The binder covers a largely hydrophobic patch formed by two helical stretches of its target, a putative transcriptional regulator from Escherichia coli, with a short strand and several loops at the rim. The starting design, 75 residues long, lays two helices across this surface.

Target sequence: MKKIAILITDDISAFHLSVPLAIFADIIPDHSLFNVVLCSVQGKTIKTSHGMHITPEYDLSVLRTADMVIVPFWPSPDIVPEPQLTEALREAAQHNATIVGLCLGAYALAYSGLLDARNASTHWLYESDFQSRFPNTHLDMNALYVADDNIITSAGTGAGMDCCLYLVRSCTGAILPIR

Starting binder: SPESFFNIVLKYRKKMLIVAGGRSELTQVAGDMLEKATAKIEKEGVKKYSDEEIEKYFEDVFEDYLKKVEEILSN

Modelled complex:
Amino acid sequence: MKKIAILITDDISAFHLSVPLAIFADIIPDHSLFNVVLCSVQGKTIKTSHGMHITPEYDLSVLRTADMVIVPFWPSPDIVPEPQLTEALREAAQHNATIVGLCLGAYALAYSGLLDARNASTHWLYESDFQSRFPNTHLDMNALYVADDNIITSAGTGAGMDCCLYLVRSCTGAILPIR
Amino acid sequence: SPESFFNIVLKYRKKMLIVAGGRSELTQVAGDMLEKATAKIEKEGVKKYSDEEIEKYFEDVFEDYLKKVEEILSN
Repeated sequence: MKKIAILITDDISAFHLSVPLAIFADIIPDHSLFNVVLCSVQGKTIKTSHGMHITPEYDLSVLRTADMVIVPFWPSPDIVPEPQLTEALREAAQHNATIVGLCLGAYALAYSGLLDARNASTHWLYESDFQSRFPNTHLDMNALYVADDNIITSAGTGAGMDCCLYLVRSCTGAILPIR
Repeated sequence: SPESFFNIVLKYRKKMLIVAGGRSELTQVAGDMLEKATAKIEKEGVKKYSDEEIEKYFEDVFEDYLKKVEEILSN
């Protein structure tokens, strides 16, 4: 059983949060495949952009034992992650967890140094900004998602859903039925 | 309510993913339509609408998605 840790942050939209939850927790009926958990910096309660309050079960310590870490959202290109988040993401990557940045979540990976000299993708509207901030990242804006070793990034909108479906196939080695 | 809205978004994402059946073009259309529908309700404010109005709105979005799927598969 794979432990999938989803990082939640203030202002996450219902759209972005529902992507990994729908695929890893909701659409896959066999709970023996995935253990999906939520985390936030210091385990703090977050407020979604539509007004829901979520107190996650975990703080960032869960990233040390997760098989996959998903950053489904990032509030803005100019917001730099807290050092404890970048440190936790780097540590997880060093322990061979799969690190996933969906859409603007790629910014959190980039700020952590995880995309240095790697191929990556992000939201198409942010290509120029991303390239100016992280000139060592090799953006592929023609791909829905990019897997570079254990670091995976996706473009925006529906690309995050395709990325998560790819990740399910990678974990299971098979096409899973959708219920 | 905000909780009901989130559950409705999850419900209709699952419905669209079942229809898409792993086909990337259909998944992309689903993502685009769902993102726009979700953003519209969030921008206007979830509390402006009853849960029943939100559910009806997403059911209509899903019906439009099915029409687009039919067009894509016909060509």

Nothing here is measured: the structures are computed, and every statement about binding is inferred from them. Each variant is made from, and compared with, the best design so far, called the template.

Q: What do F5M and V46Q do together?

A: This variant is expected to be a weaker binder. In the binder's first helix, F5 rests on target A14 and H50, whereas M5 keeps only H50. Q46, in a loop, gains a hydrogen bond to the H50 backbone, but binder T38 also loses A14. The new bond may not repay the thinner packing.

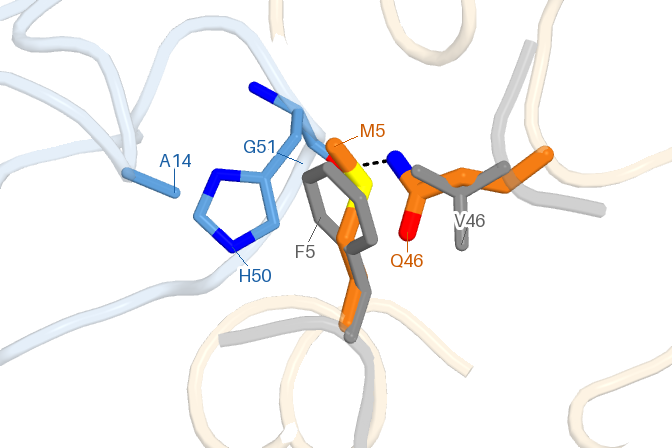
F5M and V46Q near target A14, H50 and G51, with old side chains in gray, new ones in orange and target residues in blue. Throughout, dashed lines are the polar contacts of just the one model drawn; only those that persist from model to model count as bonds in the text.

Q: How does the pair F6E and V9I fare?

A: It is predicted to be severely damaging, and the binder has no reliable placement. In the template, V9 touches target A14, while F6 nestles among A14, L17, S18, L21, H50 and M52. Burying a charge in that greasy site is the likely problem, although V9I is not tested separately.

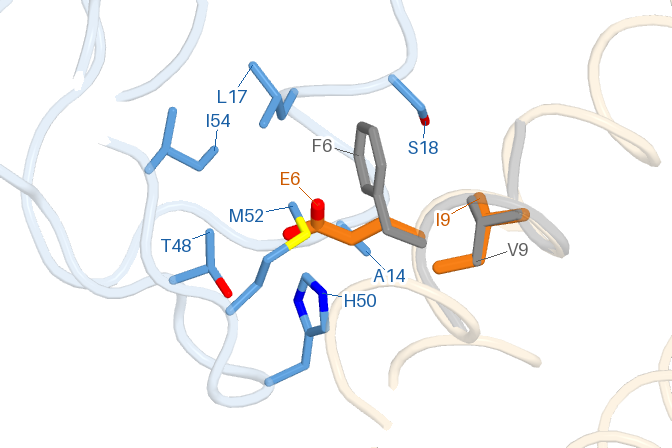
F6E and V9I laid onto the template's pose, near target A14, L17, H50 and M52.

Q: What happens with F6L and T27I?

A: Together they are expected to enhance affinity, and both enter the template. L6 keeps target A14, L17 and M52 but loses S18, L21 and H50. In the second helix, binder I27 meets target M161 and D162 as threonine did, offering a more hydrophobic partner to the methionine. This comparison alone cannot divide the credit.

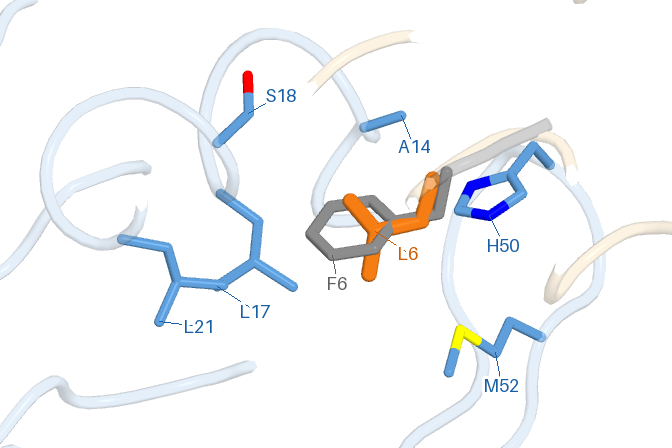
F6L beside target A14, L17, S18, L21, H50 and M52.

Q: What follows from P2Y with G22M?

A: A much weaker binder is expected. Binder P2 lies against target H50, G51 and M52, with a backbone hydrogen bond to H50. Y2 instead bonds to the A14 backbone and touches T48, M52 and I54, while binder E3 and L6 lose M52. In the loop, M22 reaches target L165, where glycine had no lasting contact. The tyrosine may displace the start of the helix, though losing a flexible glycine could also matter.

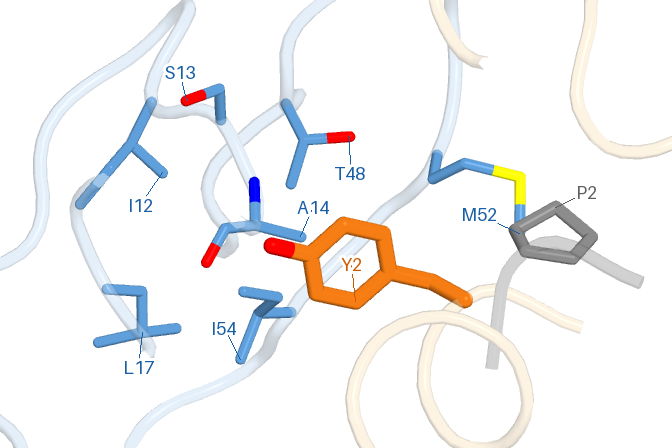
P2Y near target A14, T48, M52 and I54.

Q: What about K36E, in the second helix?

A: This mutation is predicted to be advantageous and is carried forward. Neither lysine nor glutamate touches the target consistently, so the contacts do not explain the gain.

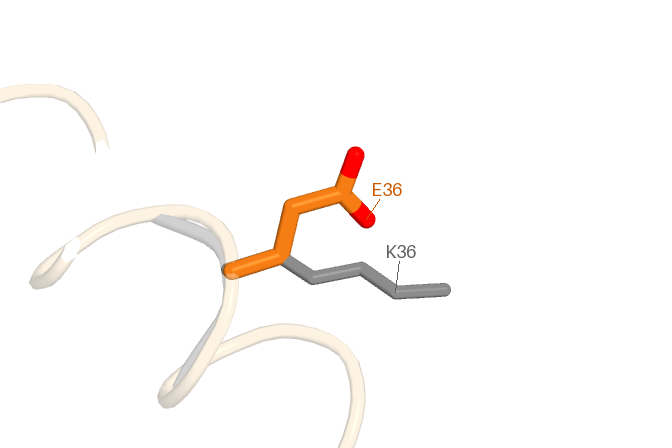
K36E, with no target residue close enough to be drawn.

Q: How does the design respond to T38K?

A: The mutation is expected to reduce affinity sharply, leaving the binding arrangement uncertain. Binder T38 sits against target F15, and a long, charged lysine probably fits poorly in that space.

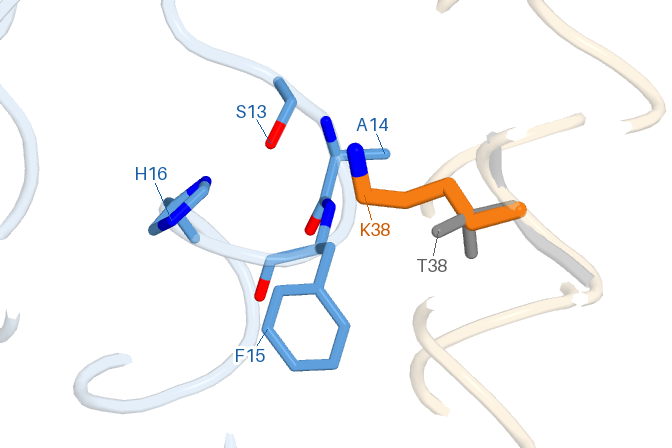
T38K laid onto the template's pose, near target S13, A14, F15 and H16.

Q: What is the effect of I27H with E35S?

A: The pair is predicted to be highly damaging, and no dependable complex emerges. In the template, binder I27 contacts target M161 and D162, while E35 leans on F15 and hydrogen-bonds to T157. Histidine is more polar than isoleucine and serine is much shorter than glutamate, so either could be responsible.

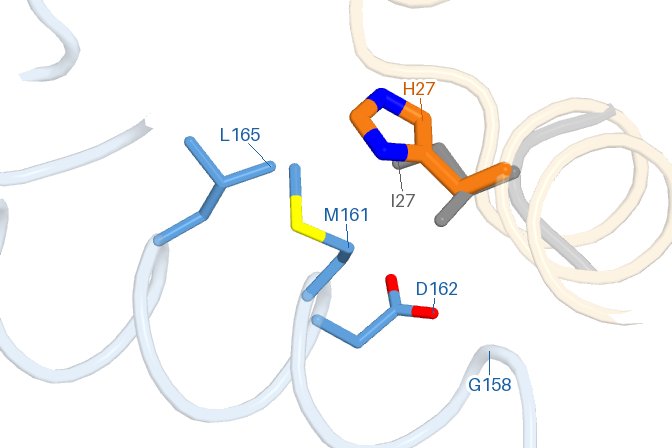
I27H laid onto the template's pose, near target G158, M161, D162 and L165.

Q: And I27K with L34M?

A: This variant is expected to be a far weaker binder. K27 forms a salt bridge with target D162 but gives up M161. M34 still touches target F15, as leucine did, while binder R13 loses its packing against S18, V19 and A22. Hydrophobic contact at position 27 may be worth more than the charge pair, although the two mutations are not separated.

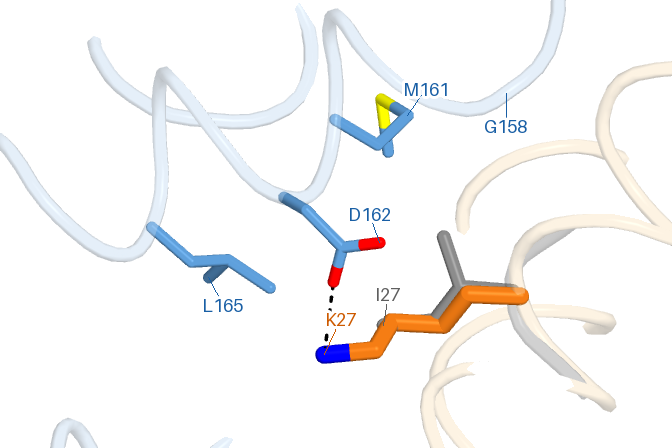
I27K near target G158, M161, D162 and L165.

Q: Where do P2K and L34E lead?

A: They are expected to reduce affinity greatly, and the model cannot place the binder with confidence. The mutations put charges where P2 met target H50, G51 and M52 and where L34 met F15. Proline also suits the start of a helix, so losing it may cost local structure.

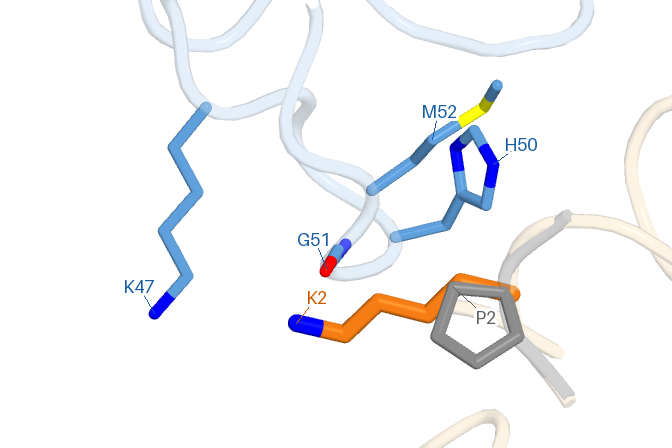
P2K laid onto the template's pose, near target K47, H50, G51 and M52.

Q: What does the reversion L6F do alone?

A: It is predicted to be tolerated, with about equal binding, and the template keeps leucine. Here L6 touches target A14 and M52, and phenylalanine adds L17, S18, L21 and H50 without evident benefit. Either hydrophobic residue appears to serve, which points to T27I as the source of the earlier gain.

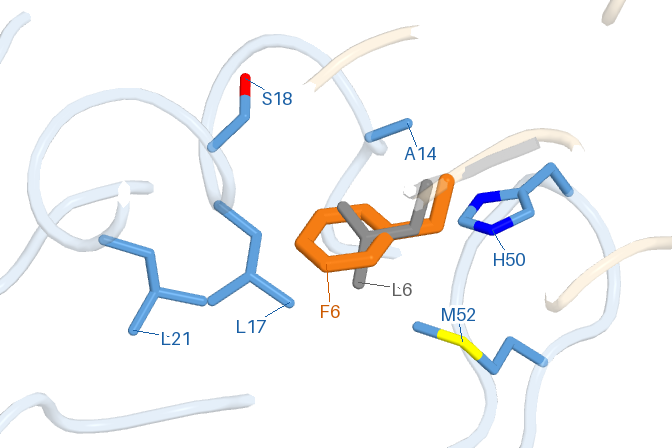
L6F beside target A14, L17, S18, L21, H50 and M52.

Q: How does E35D compare with the template?

A: It is expected to be a much weaker binder, with no trustworthy position on the target. Aspartate keeps the charge but is one carbon shorter, so it may fail both to lie against target F15 and to reach T157. It is also less favorable in a helix.

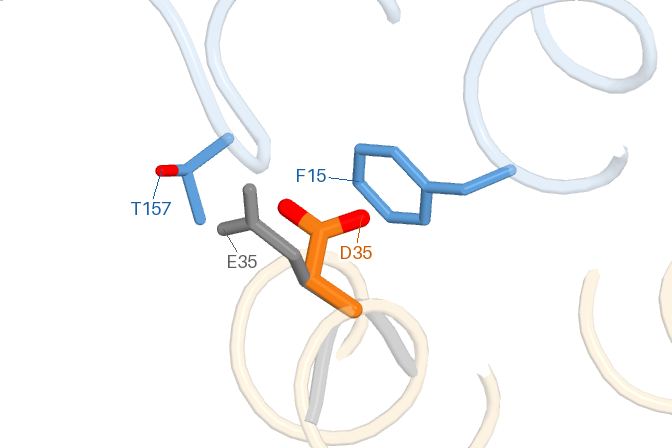
E35D laid onto the template's pose, near target F15 and T157.

Q: What comes of L17I in the binder's first helix?

A: This mutation is expected to reduce affinity. Binder L17 touches target I27, M161 and I178, whereas isoleucine keeps only the first two. Branching closer to the backbone plausibly limits its reach.

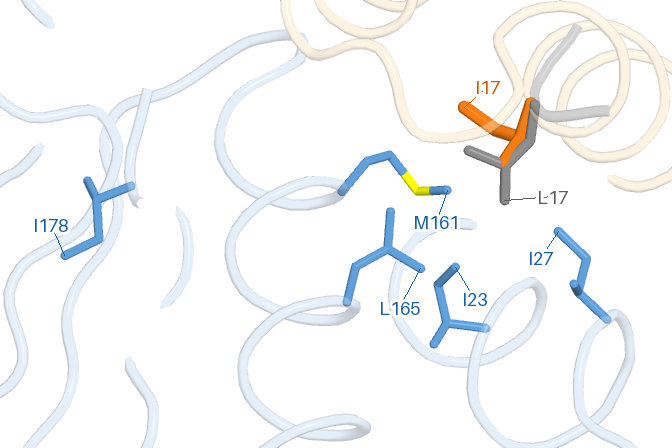
L17I near target I23, I27, M161, L165 and I178.

Q: What happens when L6F is combined with R13L?

A: The variant is expected to be a stronger binder and becomes the template. Binder R13 lay across target F15, S18, V19, A22 and M161, hydrogen-bonding to S18 and the F15 backbone. L13 gives up those bonds and touches S18, V19 and M161. F6 regains its wider contacts, and binder L17 picks up target I23. Since L6F alone was neutral, R13L probably supplies the gain, perhaps by sparing the cost of burying a charge among nonpolar residues.

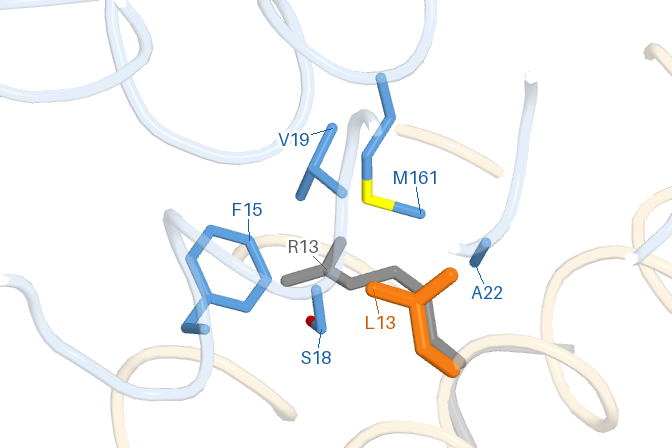
R13L beside target F15, S18, V19, A22 and M161.

Q: What does L34E do on its own?

A: It is predicted to be tolerated, with little change, and is not carried forward. Glutamate touches target F15 as leucine does, presumably through its carbon chain. This casts suspicion on P2K in the earlier pairing, although the template has changed since then.

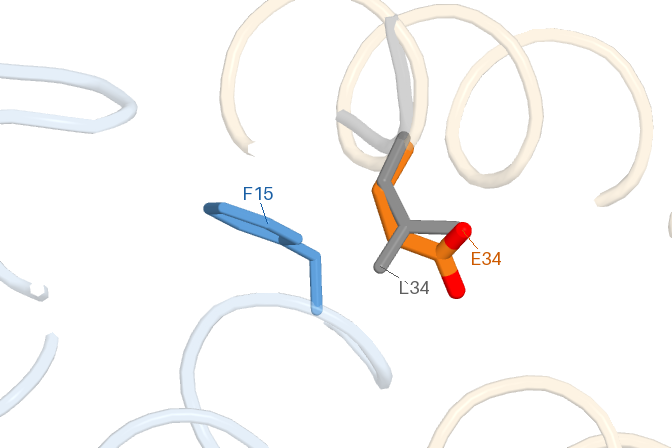
L34E beside target F15.

Q: How do E3D and F6P affect the design?

A: The pair is predicted to be damaging. D3 only grazes target M52, which E3 rested against. P6 retains H50 and M52 but loses A14, L17, S18 and L21, and binder P2 loses its packing on H50, G51 and M52. Proline probably both underfills the site and distorts the helix, though E3D may contribute.

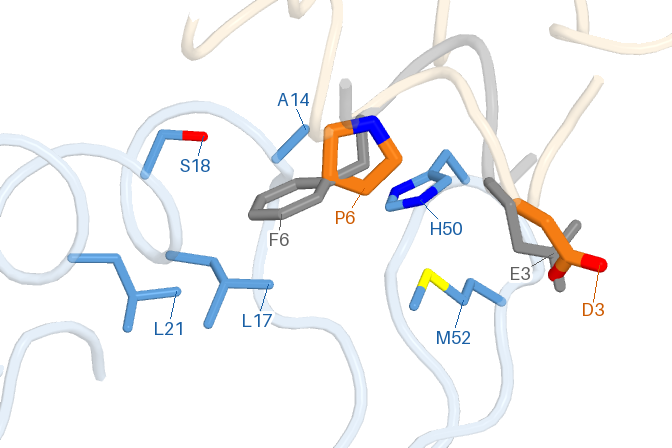
F6P and E3D near target A14, L17, S18, L21, H50 and M52.

The best design overall carries R13L, T27I and K36E, with the original F6 restored. It is expected to be a much stronger binder than the start, and its interface is confidently predicted.

Final binder: SPESFFNIVLKYLKKMLIVAGGRSELIQVAGDMLEEATAKIEKEGVKKYSDEEIEKYFEDVFEDYLKKVEEILSN

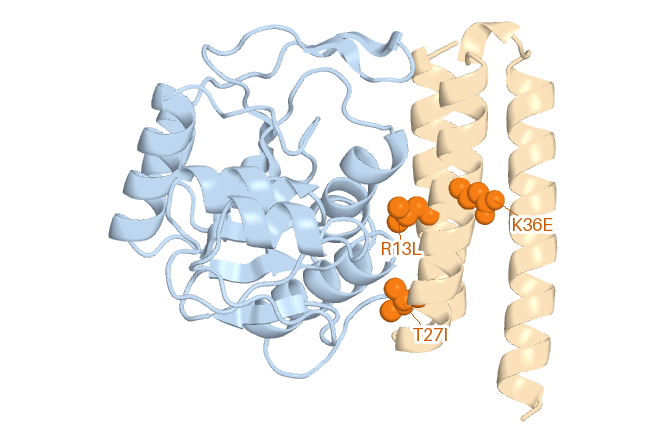
The final complex, with the target in pale blue, the binder in pale orange and side chains that differ from the start as orange spheres.

For this target, the predictions favor hydrophobic side chains at the center of the interface: phenylalanine or leucine at binder position 6, near target A14 and M52, and leucine at 13 and 17 with isoleucine at 27, all three around target M161. At the rim they favor keeping P2 and F5 against target H50, a compact threonine at 38 against F15, and a full-length glutamate at 35 beside F15 and T157. Binder position 34 accepts leucine or glutamate, and 36 prefers glutamate to lysine for reasons the contacts do not show.

The final model also holds polar anchors that no variant probes: binder S24 and Q28 bond to target D162, binder E42 bonds to target A14, S49 and H50, and binder K14 pairs with target D26.

The predictions argue against lysine at binder position 38, aspartate at 35 and isoleucine at 17. Less certainly, because these come in pairs, they disfavor charge at 6 or 27, proline at 6, and replacing P2. An added hydrogen bond or salt bridge does not appear to make up for lost hydrophobic packing on this surface.